# Antibody Fv designs against a Pasteurellaceae TfoX/Sxy family protein

Target sequence: MTKTEKETLEIRKILSELIGEVTAKGLFASYGLFHEKIMFGLYQNNVFYLKAEGDLALFLESQGAASYLAKQAPSKLNISSYYRLPRKITSDKSLYKQILEQSLRQIKDQKRAEALAKKNRIKHWQRKIALKSCLTYRLNMNDY

Starting Fv, numbered sequentially along each chain: VH: EVQLVESGGGLVQPGGSLRLSCAASGFTFHFSLDHWVRQAPGKGLEWVGWINTENGETDYADSVKGRFTISADTSKNTAYLQMNSLRAEDTAVYYCARGIGIFDYWGQGTLVTVSS VL: DIQMTQSPSSLSASVGDRVTITCRASQDTKYRLAWYQQKPGKAPKLLIYSAYKLMSGVPSRFSGSGSGTDFTLTISSLQPEDFATYYCQQGDKNTATFGQGTKVEIK

The two are predicted to dock like this:
């Protein structure tokens, strides 16, 4: 068992009972927690932090969740959107599961939106290349 | 996967009535309010009102109080905006949106035109 | 009721320019302020919440600052896709008040 697997065993067991298989990878001063290749959480000093933004983040804050202090985690990861959940959430398994699933949904939707935007930029460049090629061919035909 | 879809917009005469629908899908947790926000042609955004689908509580902008009613059918994940005594100034694109105080989910809008 | 006043109402800028839009609330909103981008024919898109927190997928050239009554949206280097109308919005008490909008146009 790797150091990462040993140190994240308990949190991975808890979360896996709620949402299915959770894996971990080492980061600079923490561990990233993954489900189905989606990084949804951080684990540092035996504290789990859930990724949340927008309305979900505001809900968690209203319930007493504390934002992860991004200034204390030197990383290329944007961690300003990670939250420690209060006990009233983590002690209610049904609510805990729903919040985890909403976080995963939010991340999946963002990844889908990013993939679509990238696809549209590629199509835009392909049209520009095709137009330039057409104009070059047309000009050459006219010169002969 | 997360979607809000408005329907029911159209042309209506002043003093008339119209009911808009907002169908929601892809949400796994119901911690948000269902809001209506409108935008008159060429103008800015104006909040109309909200419903809390857990307890049926509602609130409205002063400009629509007494004329507009928000309701919900939780079995269909659908909110409704009943608009009565319509006026020309109610002409707008009507959006539904979800949030406690900010809106990270919006529909694409449905146009309501109030004209003789 | 909280009144939200945006400034300017419109501006013209070139790609690469630094753009600053301000929003003033008539009452203290603390940090409960959001910024939206809206392109013609589309629904608004949330960019920033809690005055300074970026939504995922929003480019880092967008930033927000301020607290209380005075708030600023900054685009550090304007890109072609940033030509749009921007709205501030307060959400303190579950009611929402929007600024009148700032249209950012190509020079």
């Amino acid at each position: 068992m790797t150091k990462t697997e040993k140190e994240t065993l308990e949190i991975r067991k808890i979360l896996s009972e709620l949402i299915g298989e959770v894996t971990a990878k080492g980061l600079f001063a923490s561990y990233g927690l993954f489900h189905e290749k989606i990084m949804f959480g951080l684990y540092q000093n035996n504290v789990f932090y859930l990724k949340a933004e927008g309305d979900l983040a505001l809900f968690l804050e209203s319930q007493g969740a504390a934002s992860y202090l991004a200034k204390q985690a030197p990383s290329k990861l944007n961690i300003s959107s990670y939250y420690r959940l209060p006990r009233k959430i983590t002690s209610d398994k049904s609510l805990y599961k729903q919040i985890l699933e909403q976080s995963l949904r939010q991340i999946k939707d963002q990844k889908r939106a990013e993939a679509l935007a990238k696809k549209n930029r590629i199509k835009h460049w392909q049209r520009k290349i095709a137009l330039k090629s057409c104009l070059t061919y047309r000009l050459n035909m006219n010169d002969y | 996967e997360v979607q809000l879809v408005e329907s029911g917009g159209g042309l209506v005469q002043p003093g008339g009535s119209l009911r808009l629908s907002c169908a929601a899908s892809g949400f796994t947790f119901h911690f948000s309010l269902d809001h209506w926000v409108r935008q008159a042609p060429g103008k800015g955004l104006e909040w109309v009102g909200w419903i809390n689908t857990e307890n049926g509580e509602t609130d409205y902008a002063d400009s629509v109080k007494g004329r507009f009613t928000i309701s919900a059918d939780t079995s269909k994940n659908t909110a409704y905006l009943q608009m009565n005594s319509l006026r020309a100034e109610d002409t707008a694109v009507y959006y539904c949106a979800r949030g406690i105080g900010i809106f990270d989910y919006w529909g694409q809008g449905t146009l309501v035109t109030v004209s003789s | 009721d909280i009144q939200m006043t945006q400034s300017p109402s419109s501006l013209s800028a070139s790609v690469g320019d630094r753009v600053t839009i301000t929003c003033r609330a008539s009452q203290d909103t603390k940090y409960r302020l959001a910024w939206y981008q809206q392109k013609p024919g589309k629904a608004p898109k949330l960019l920033i919440y809690s005055a300074y927190k970026l939504m995922s997928g929003v480019p880092s050239r967008f930033s927000g600052s301020g607290s209380g009554t005075d708030f600023t949206l900054t685009i550090s280097s304007l890109q072609p896709e940033d030509f749009a109308t921007y709205y501030c919005q307060q959400g303190d008490k579950n009611t929402a008040t929007f600024g009148q909008g700032t249209k950012v146009e190509i020079k």

All structures and effects described here come from computational prediction rather than measurement.

## VH I100E + VL L54M

This pair is predicted to be very harmful, and the starting design remains the current lead. VH Ile100, in CDR-H3, packs against target Phe59 and hydrogen-bonds through its backbone to target Asp55, while VL Leu54 only grazes target Glu53. The variant has no reliable pose. Glutamate may be repelled by Asp55, although the two substitutions are not separated.

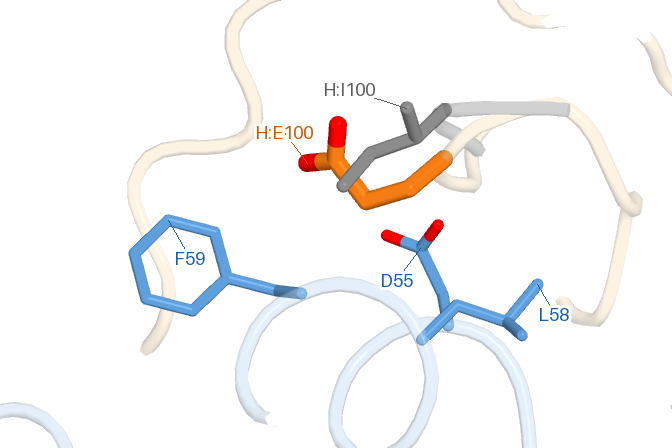
VH I100E overlaid on the earlier pose near Asp55, Leu58 and Phe59, with the old side chain gray, the new one orange and target residues blue. Each close-up shows one of several predicted models, with close polar atoms joined by dashes; a bond that most other predictions lack is treated as absent in the text.

## VL Y49I

Predicted binding is much weaker with VL Y49I. The framework tyrosine lies against target Glu53, Gly54 and Ala57, where a loop enters a helix. Isoleucine yields no dependable complex, perhaps because a short, branched side chain cannot cover this surface as a flat ring does.

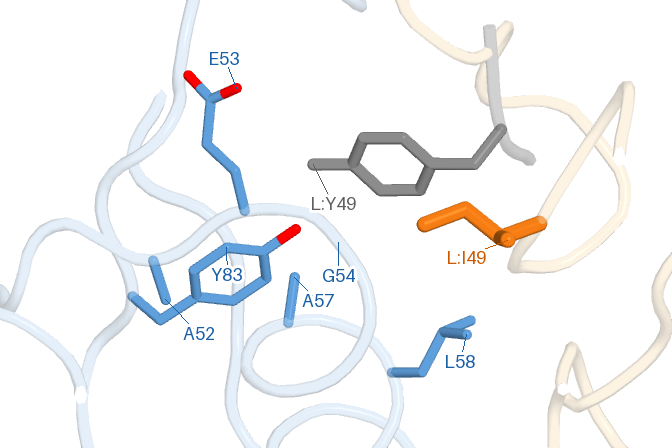
VL Y49I near target Glu53, Gly54 and Ala57.

## VH G99N

The modelled interface deteriorates sharply with VH G99N, leaving the binding mode uncertain. VH Gly99 makes only slight contact with target Asp55, so lost contacts explain little. CDR-H3 may need glycine's small size or backbone freedom here.

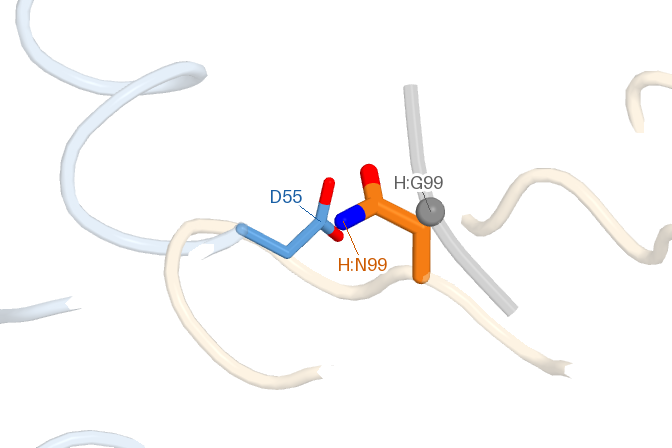
VH G99N overlaid on the earlier pose beside target Asp55.

## VH I100L + D104Y

This design is expected to be a far weaker binder and has no settled pose. Leucine keeps VH position 100 hydrophobic but changes the shape that meets target Phe59. Tyrosine replaces VH Asp104, which packs against target Gly54 and Asp55 and hydrogen-bonds to the Asp55 backbone despite their like charges. Losing that bond may matter, but either substitution could be responsible.

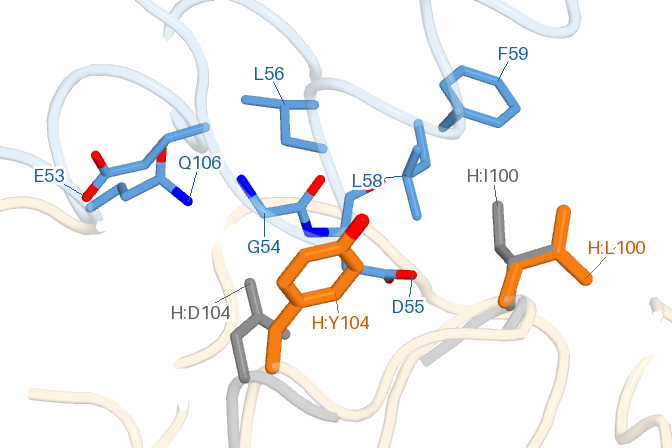
VH I100L + D104Y overlaid on the earlier pose near target Gly54, Asp55 and Phe59.

## VL M55K

VL M55K is predicted to diminish binding greatly. In CDR-L2, the methionine rests on target Glu53 and Gly54. Lysine could in principle pair with Glu53, yet no credible complex emerges, suggesting that this spot favors uncharged packing.

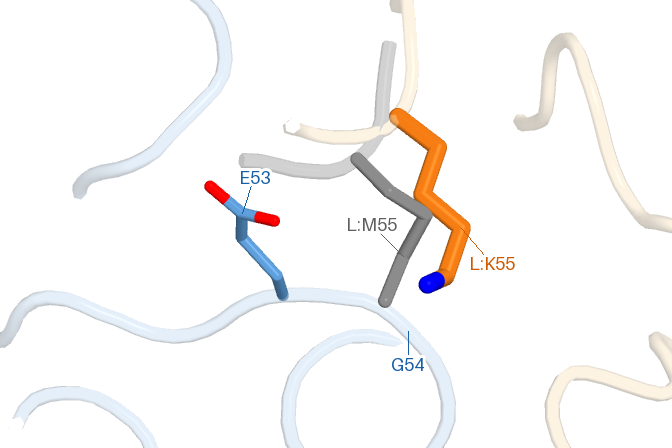
VL M55K beside target Glu53 and Gly54.

## VH Y105H + VL Y49I

Together these substitutions are predicted to be very harmful, and the Fv cannot be placed reliably. VH Tyr105 only brushes target Gln102 and Gln106, while VL Tyr49 covers target Glu53, Gly54 and Ala57. VL Y49I alone already causes a large predicted loss, so the histidine's effect is unknown.

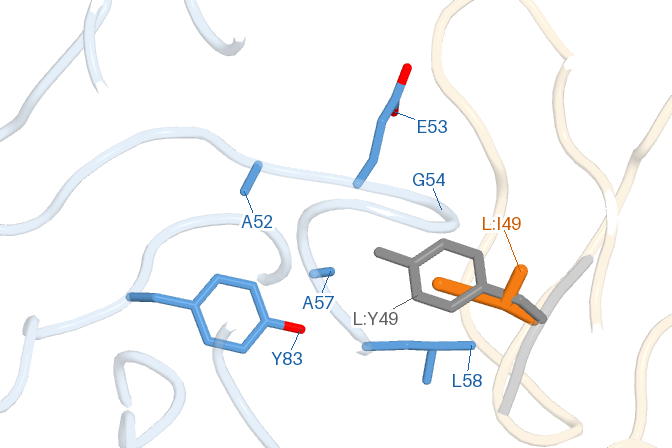
VL Y49I overlaid on the earlier pose near target Glu53, Gly54 and Ala57.

## VH I102Y

With VH I102Y, predicted binding is much weaker. The isoleucine, in CDR-H3, fits against target Gly54 and Leu58. Tyrosine leaves the pose unresolved, possibly because its ring is too large for a site so near the target backbone.

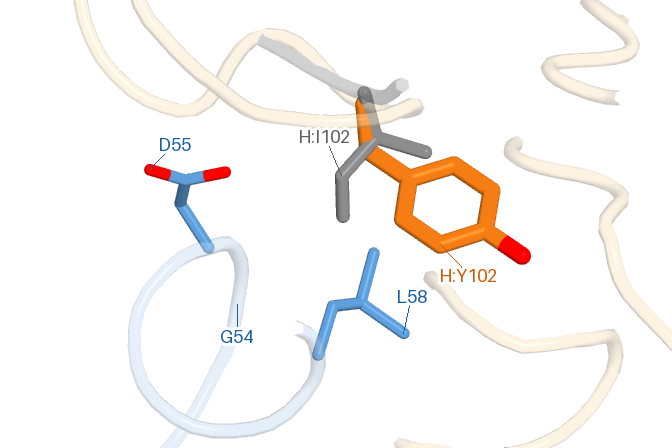
VH I102Y overlaid on the earlier pose near target Gly54, Asp55 and Leu58.

## VH I100D

The modelled interface deteriorates severely with VH I100D, and no trustworthy pose remains. Aspartate removes the hydrophobic side chain that meets target Phe59 and brings negative charge toward target Asp55. As a lone substitution, it supports the inference that an acid suits this position poorly.

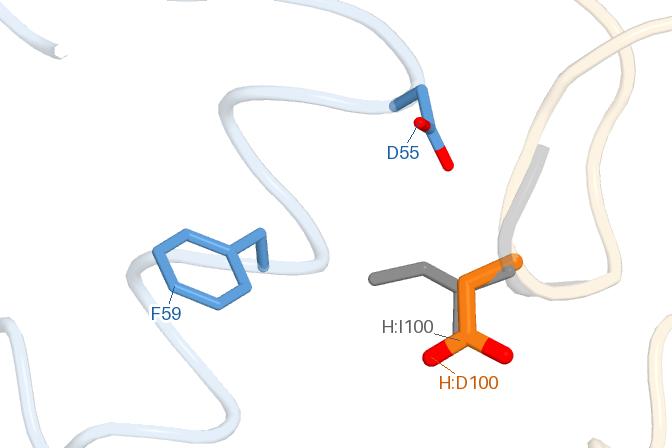
VH I100D overlaid on the earlier pose near target Asp55 and Phe59.

## VH F29L + VL K30S

This combination is expected to be a weaker binder, with an uncertain pose. VH Phe29, in CDR-H1, nestles among target Phe59, Leu95 and Gln102, whereas VL Lys30 has no persistent target contact. The smaller leucine filling that site less well is the likelier cause, though it is not tested alone.

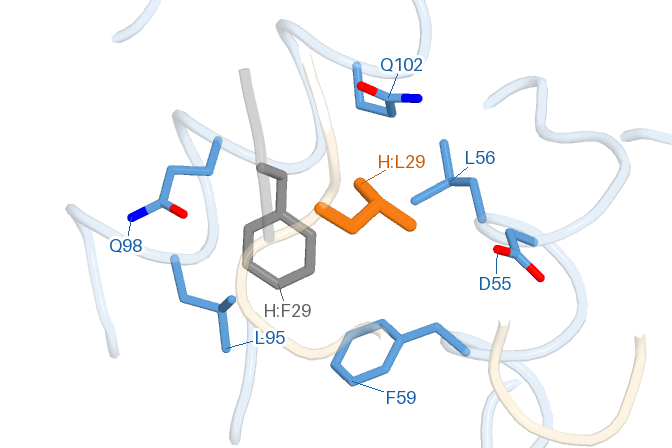
VH F29L near target Phe59, Leu95 and Gln102.

## VH F27Y + VL S56Y

These two tyrosines are predicted to diminish binding. VH Phe27 only skims target Gln102, but VL Ser56 hydrogen-bonds to target Glu53 through both side chain and backbone, and to target Gln110 through its backbone. The variant has no convincing pose. A bulky ring may disrupt the serine's network, although VH F27Y could contribute.

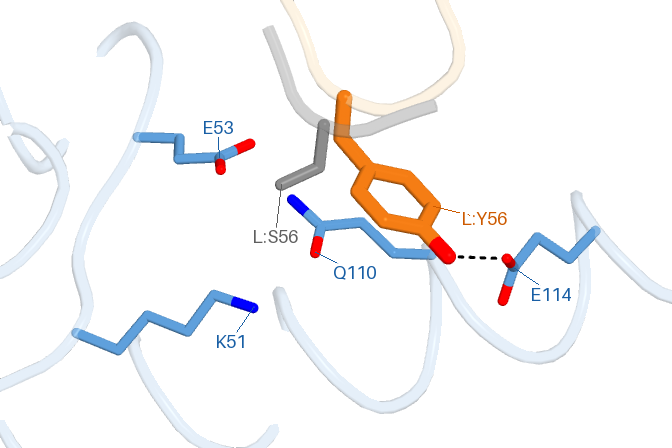
VL S56Y near target Glu53 and Gln110.

## VL S56L

VL S56L is predicted to be very harmful, again without a dependable complex. Leucine lacks the hydroxyl that bonds to target Glu53 and adds bulk beside target Gln110. Both replacements tried here are larger than serine, which suggests a need for a small polar residue.

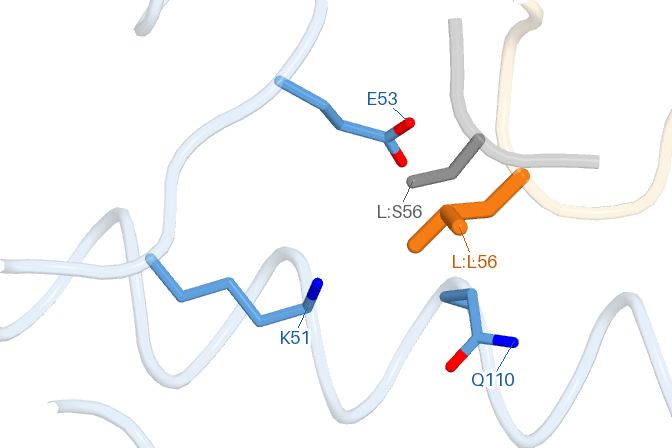
VL S56L near target Glu53 and Gln110.

## VH G101R

The modelled interface improves with VH G101R, and this design becomes the current lead. The CDR-H3 glycine has no lasting target contact, while arginine lightly touches target Asp55 and Leu58. Positive charge may complement this acidic region, but no salt bridge appears and the contacts do not fully explain the gain.

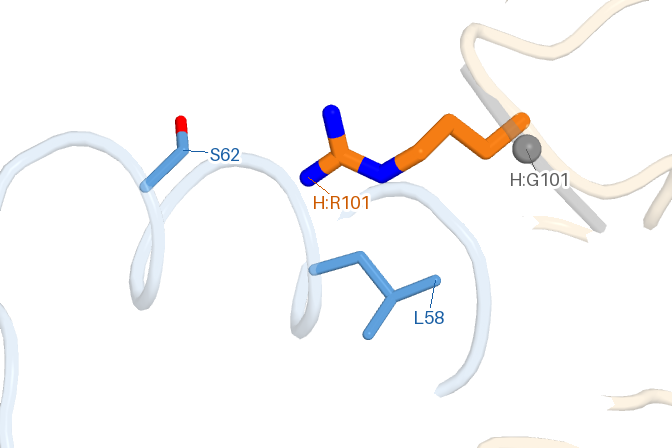
VH G101R near target Leu58 and Ser62.

## VH S32N

Predicted binding is weaker with VH S32N, so the current lead keeps serine. That CDR-H1 residue hydrogen-bonds to target Asp55, whereas asparagine makes no consistent contact. Elsewhere, VH Thr28 loses hydrogen bonds to target Gln102 and VH Glu1 gains a salt bridge with target Arg112, hinting at a broader shift in fit.

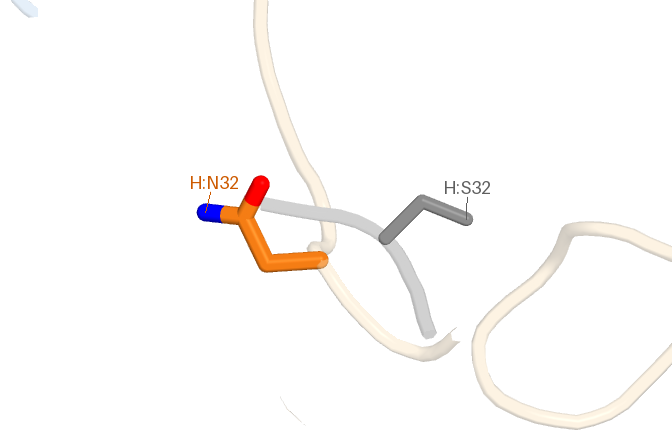
VH S32N, with the old binder overlaid on the new pose and no target residue close enough to draw.

## VH I100Y

VH I100Y is predicted to boost binding and joins VH G101R in the current lead. Tyrosine retains isoleucine's backbone hydrogen bond to target Asp55 and its packing against target Phe59. It also reaches target Leu58 and Ser62, hydrogen-bonding to the latter. An uncharged ring with a polar tip seems well matched to this helix face.

Nearby, the VH Ile102 backbone gains a hydrogen bond to target Asp55, and VH Asp104 gains one to target Gln106. Among the contacts lost is the bond from VH Ser32 to Asp55, so that bond appears dispensable here.

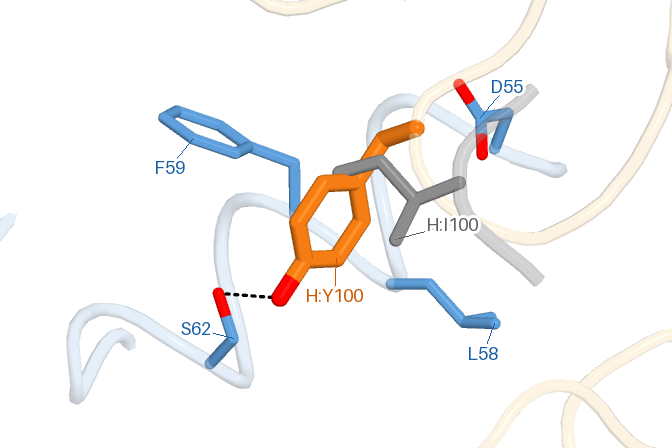
VH I100Y near target Asp55, Leu58, Phe59 and Ser62.

## VH F29L + G99L

This design is expected to be a much weaker binder than the current lead and lacks a reliable pose. VH Phe29 now sits among target Leu56, Phe59, Ile99 and Gln102, while VH Gly99 just grazes target Asp55. Reduced packing at the first position and crowding at the second would both fit earlier designs, but their effects cannot be separated.

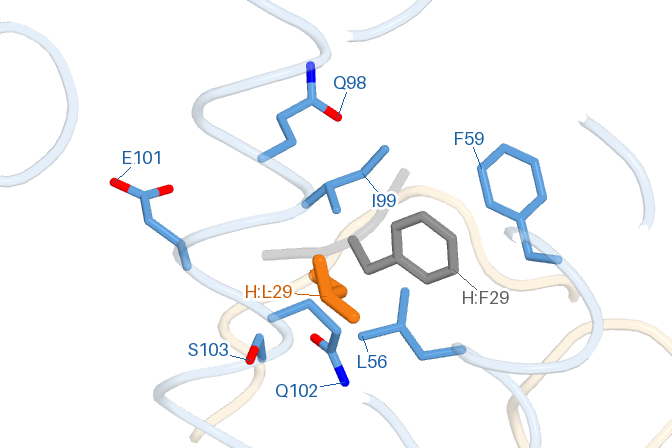
VH F29L overlaid on the earlier pose near target Leu56, Phe59, Ile99 and Gln102.

## VH G26V + H30P

This CDR-H1 pair is predicted to be helpful, and both substitutions enter the current lead. VH Val26 packs against target Arg105, replacing glycine's backbone hydrogen bond to it. VH Pro30 rests on target Gln98, as histidine does before it. Both new residues restrict backbone motion and may steady the loop, but neither can be credited alone.

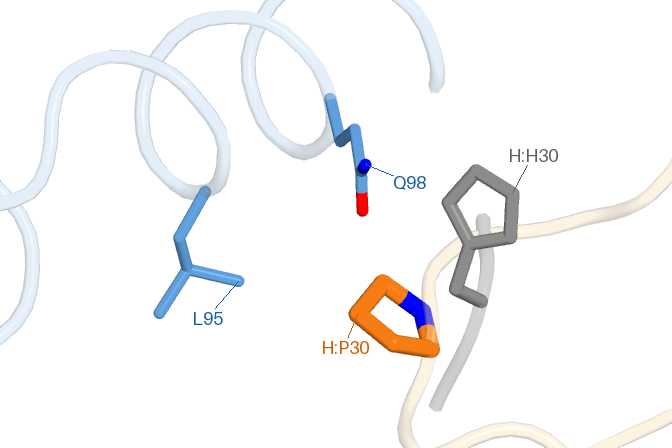
VH H30P near target Leu95 and Gln98.

## VL S50D

VL S50D is predicted to be harmless, with about the same binding, and is not carried forward. The CDR-L2 serine only brushes target Leu58 and Glu61. Aspartate puts a like charge near Glu61, and VH Phe31 loses its packing against target Leu95. The position may be peripheral enough to tolerate the charge.

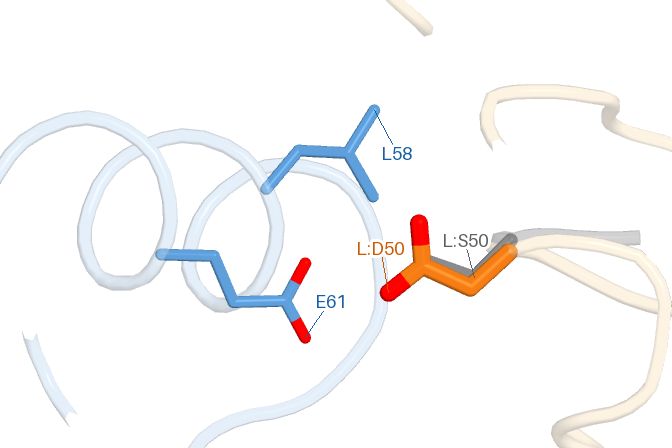
VL S50D near target Leu58 and Glu61.

## What the target wants from a binder

The best design carries VH G26V + H30P + I100Y + G101R with VL unchanged. Its interface is modelled with confidence, and predicted binding is much stronger than at the start.

Final Fv: VH: EVQLVESGGGLVQPGGSLRLSCAASVFTFPFSLDHWVRQAPGKGLEWVGWINTENGETDYADSVKGRFTISADTSKNTAYLQMNSLRAEDTAVYYCARGYRIFDYWGQGTLVTVSS VL: DIQMTQSPSSLSASVGDRVTITCRASQDTKYRLAWYQQKPGKAPKLLIYSAYKLMSGVPSRFSGSGSGTDFTLTISSLQPEDFATYYCQQGDKNTATFGQGTKVEIK

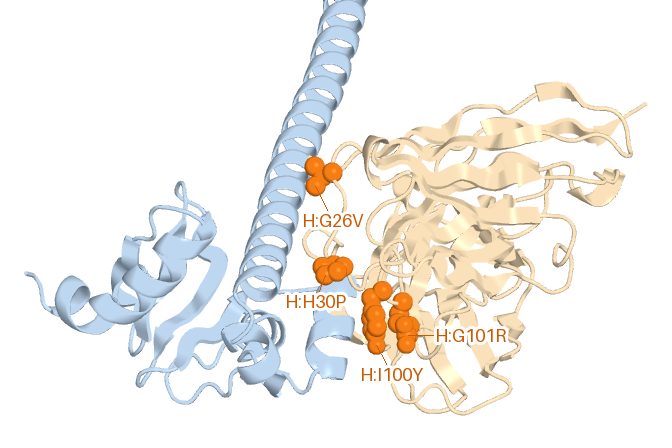
The final complex, with the target pale blue, the binder pale orange and side chains that differ from the start as orange spheres.

The predictions favor a binder centered on target residues Glu53 to Ser62. The backbones of VH Tyr100, Arg101 and Ile102 all hydrogen-bond to target Asp55, and VH Asp104 bonds to its backbone. Within this loop, the favored side chains are tyrosine at 100 to span target Leu58, Phe59 and Ser62, arginine at 101, a compact hydrophobe at 102 and glycine at 99.

In CDR-H1, the aromatic rings of VH Phe29 and Phe31 pack against target Phe59, while Val26 and Pro30, favored as a pair, meet target Arg105 and Gln98. Around target Glu53 and Gly54, the models prefer the flat ring of VL Tyr49, uncharged VL Met55 and small, polar VL Ser56. VL Lys53 adds a salt bridge to target Glu61, though its importance is untested.

The predictions argue against acids at VH 100, added bulk at VH 99, VH 102 or VL 56, asparagine at VH 32, isoleucine at VL 49 and lysine at VL 55. Replacing VH Phe29 or Asp104 also looks risky, although that evidence comes only from paired substitutions.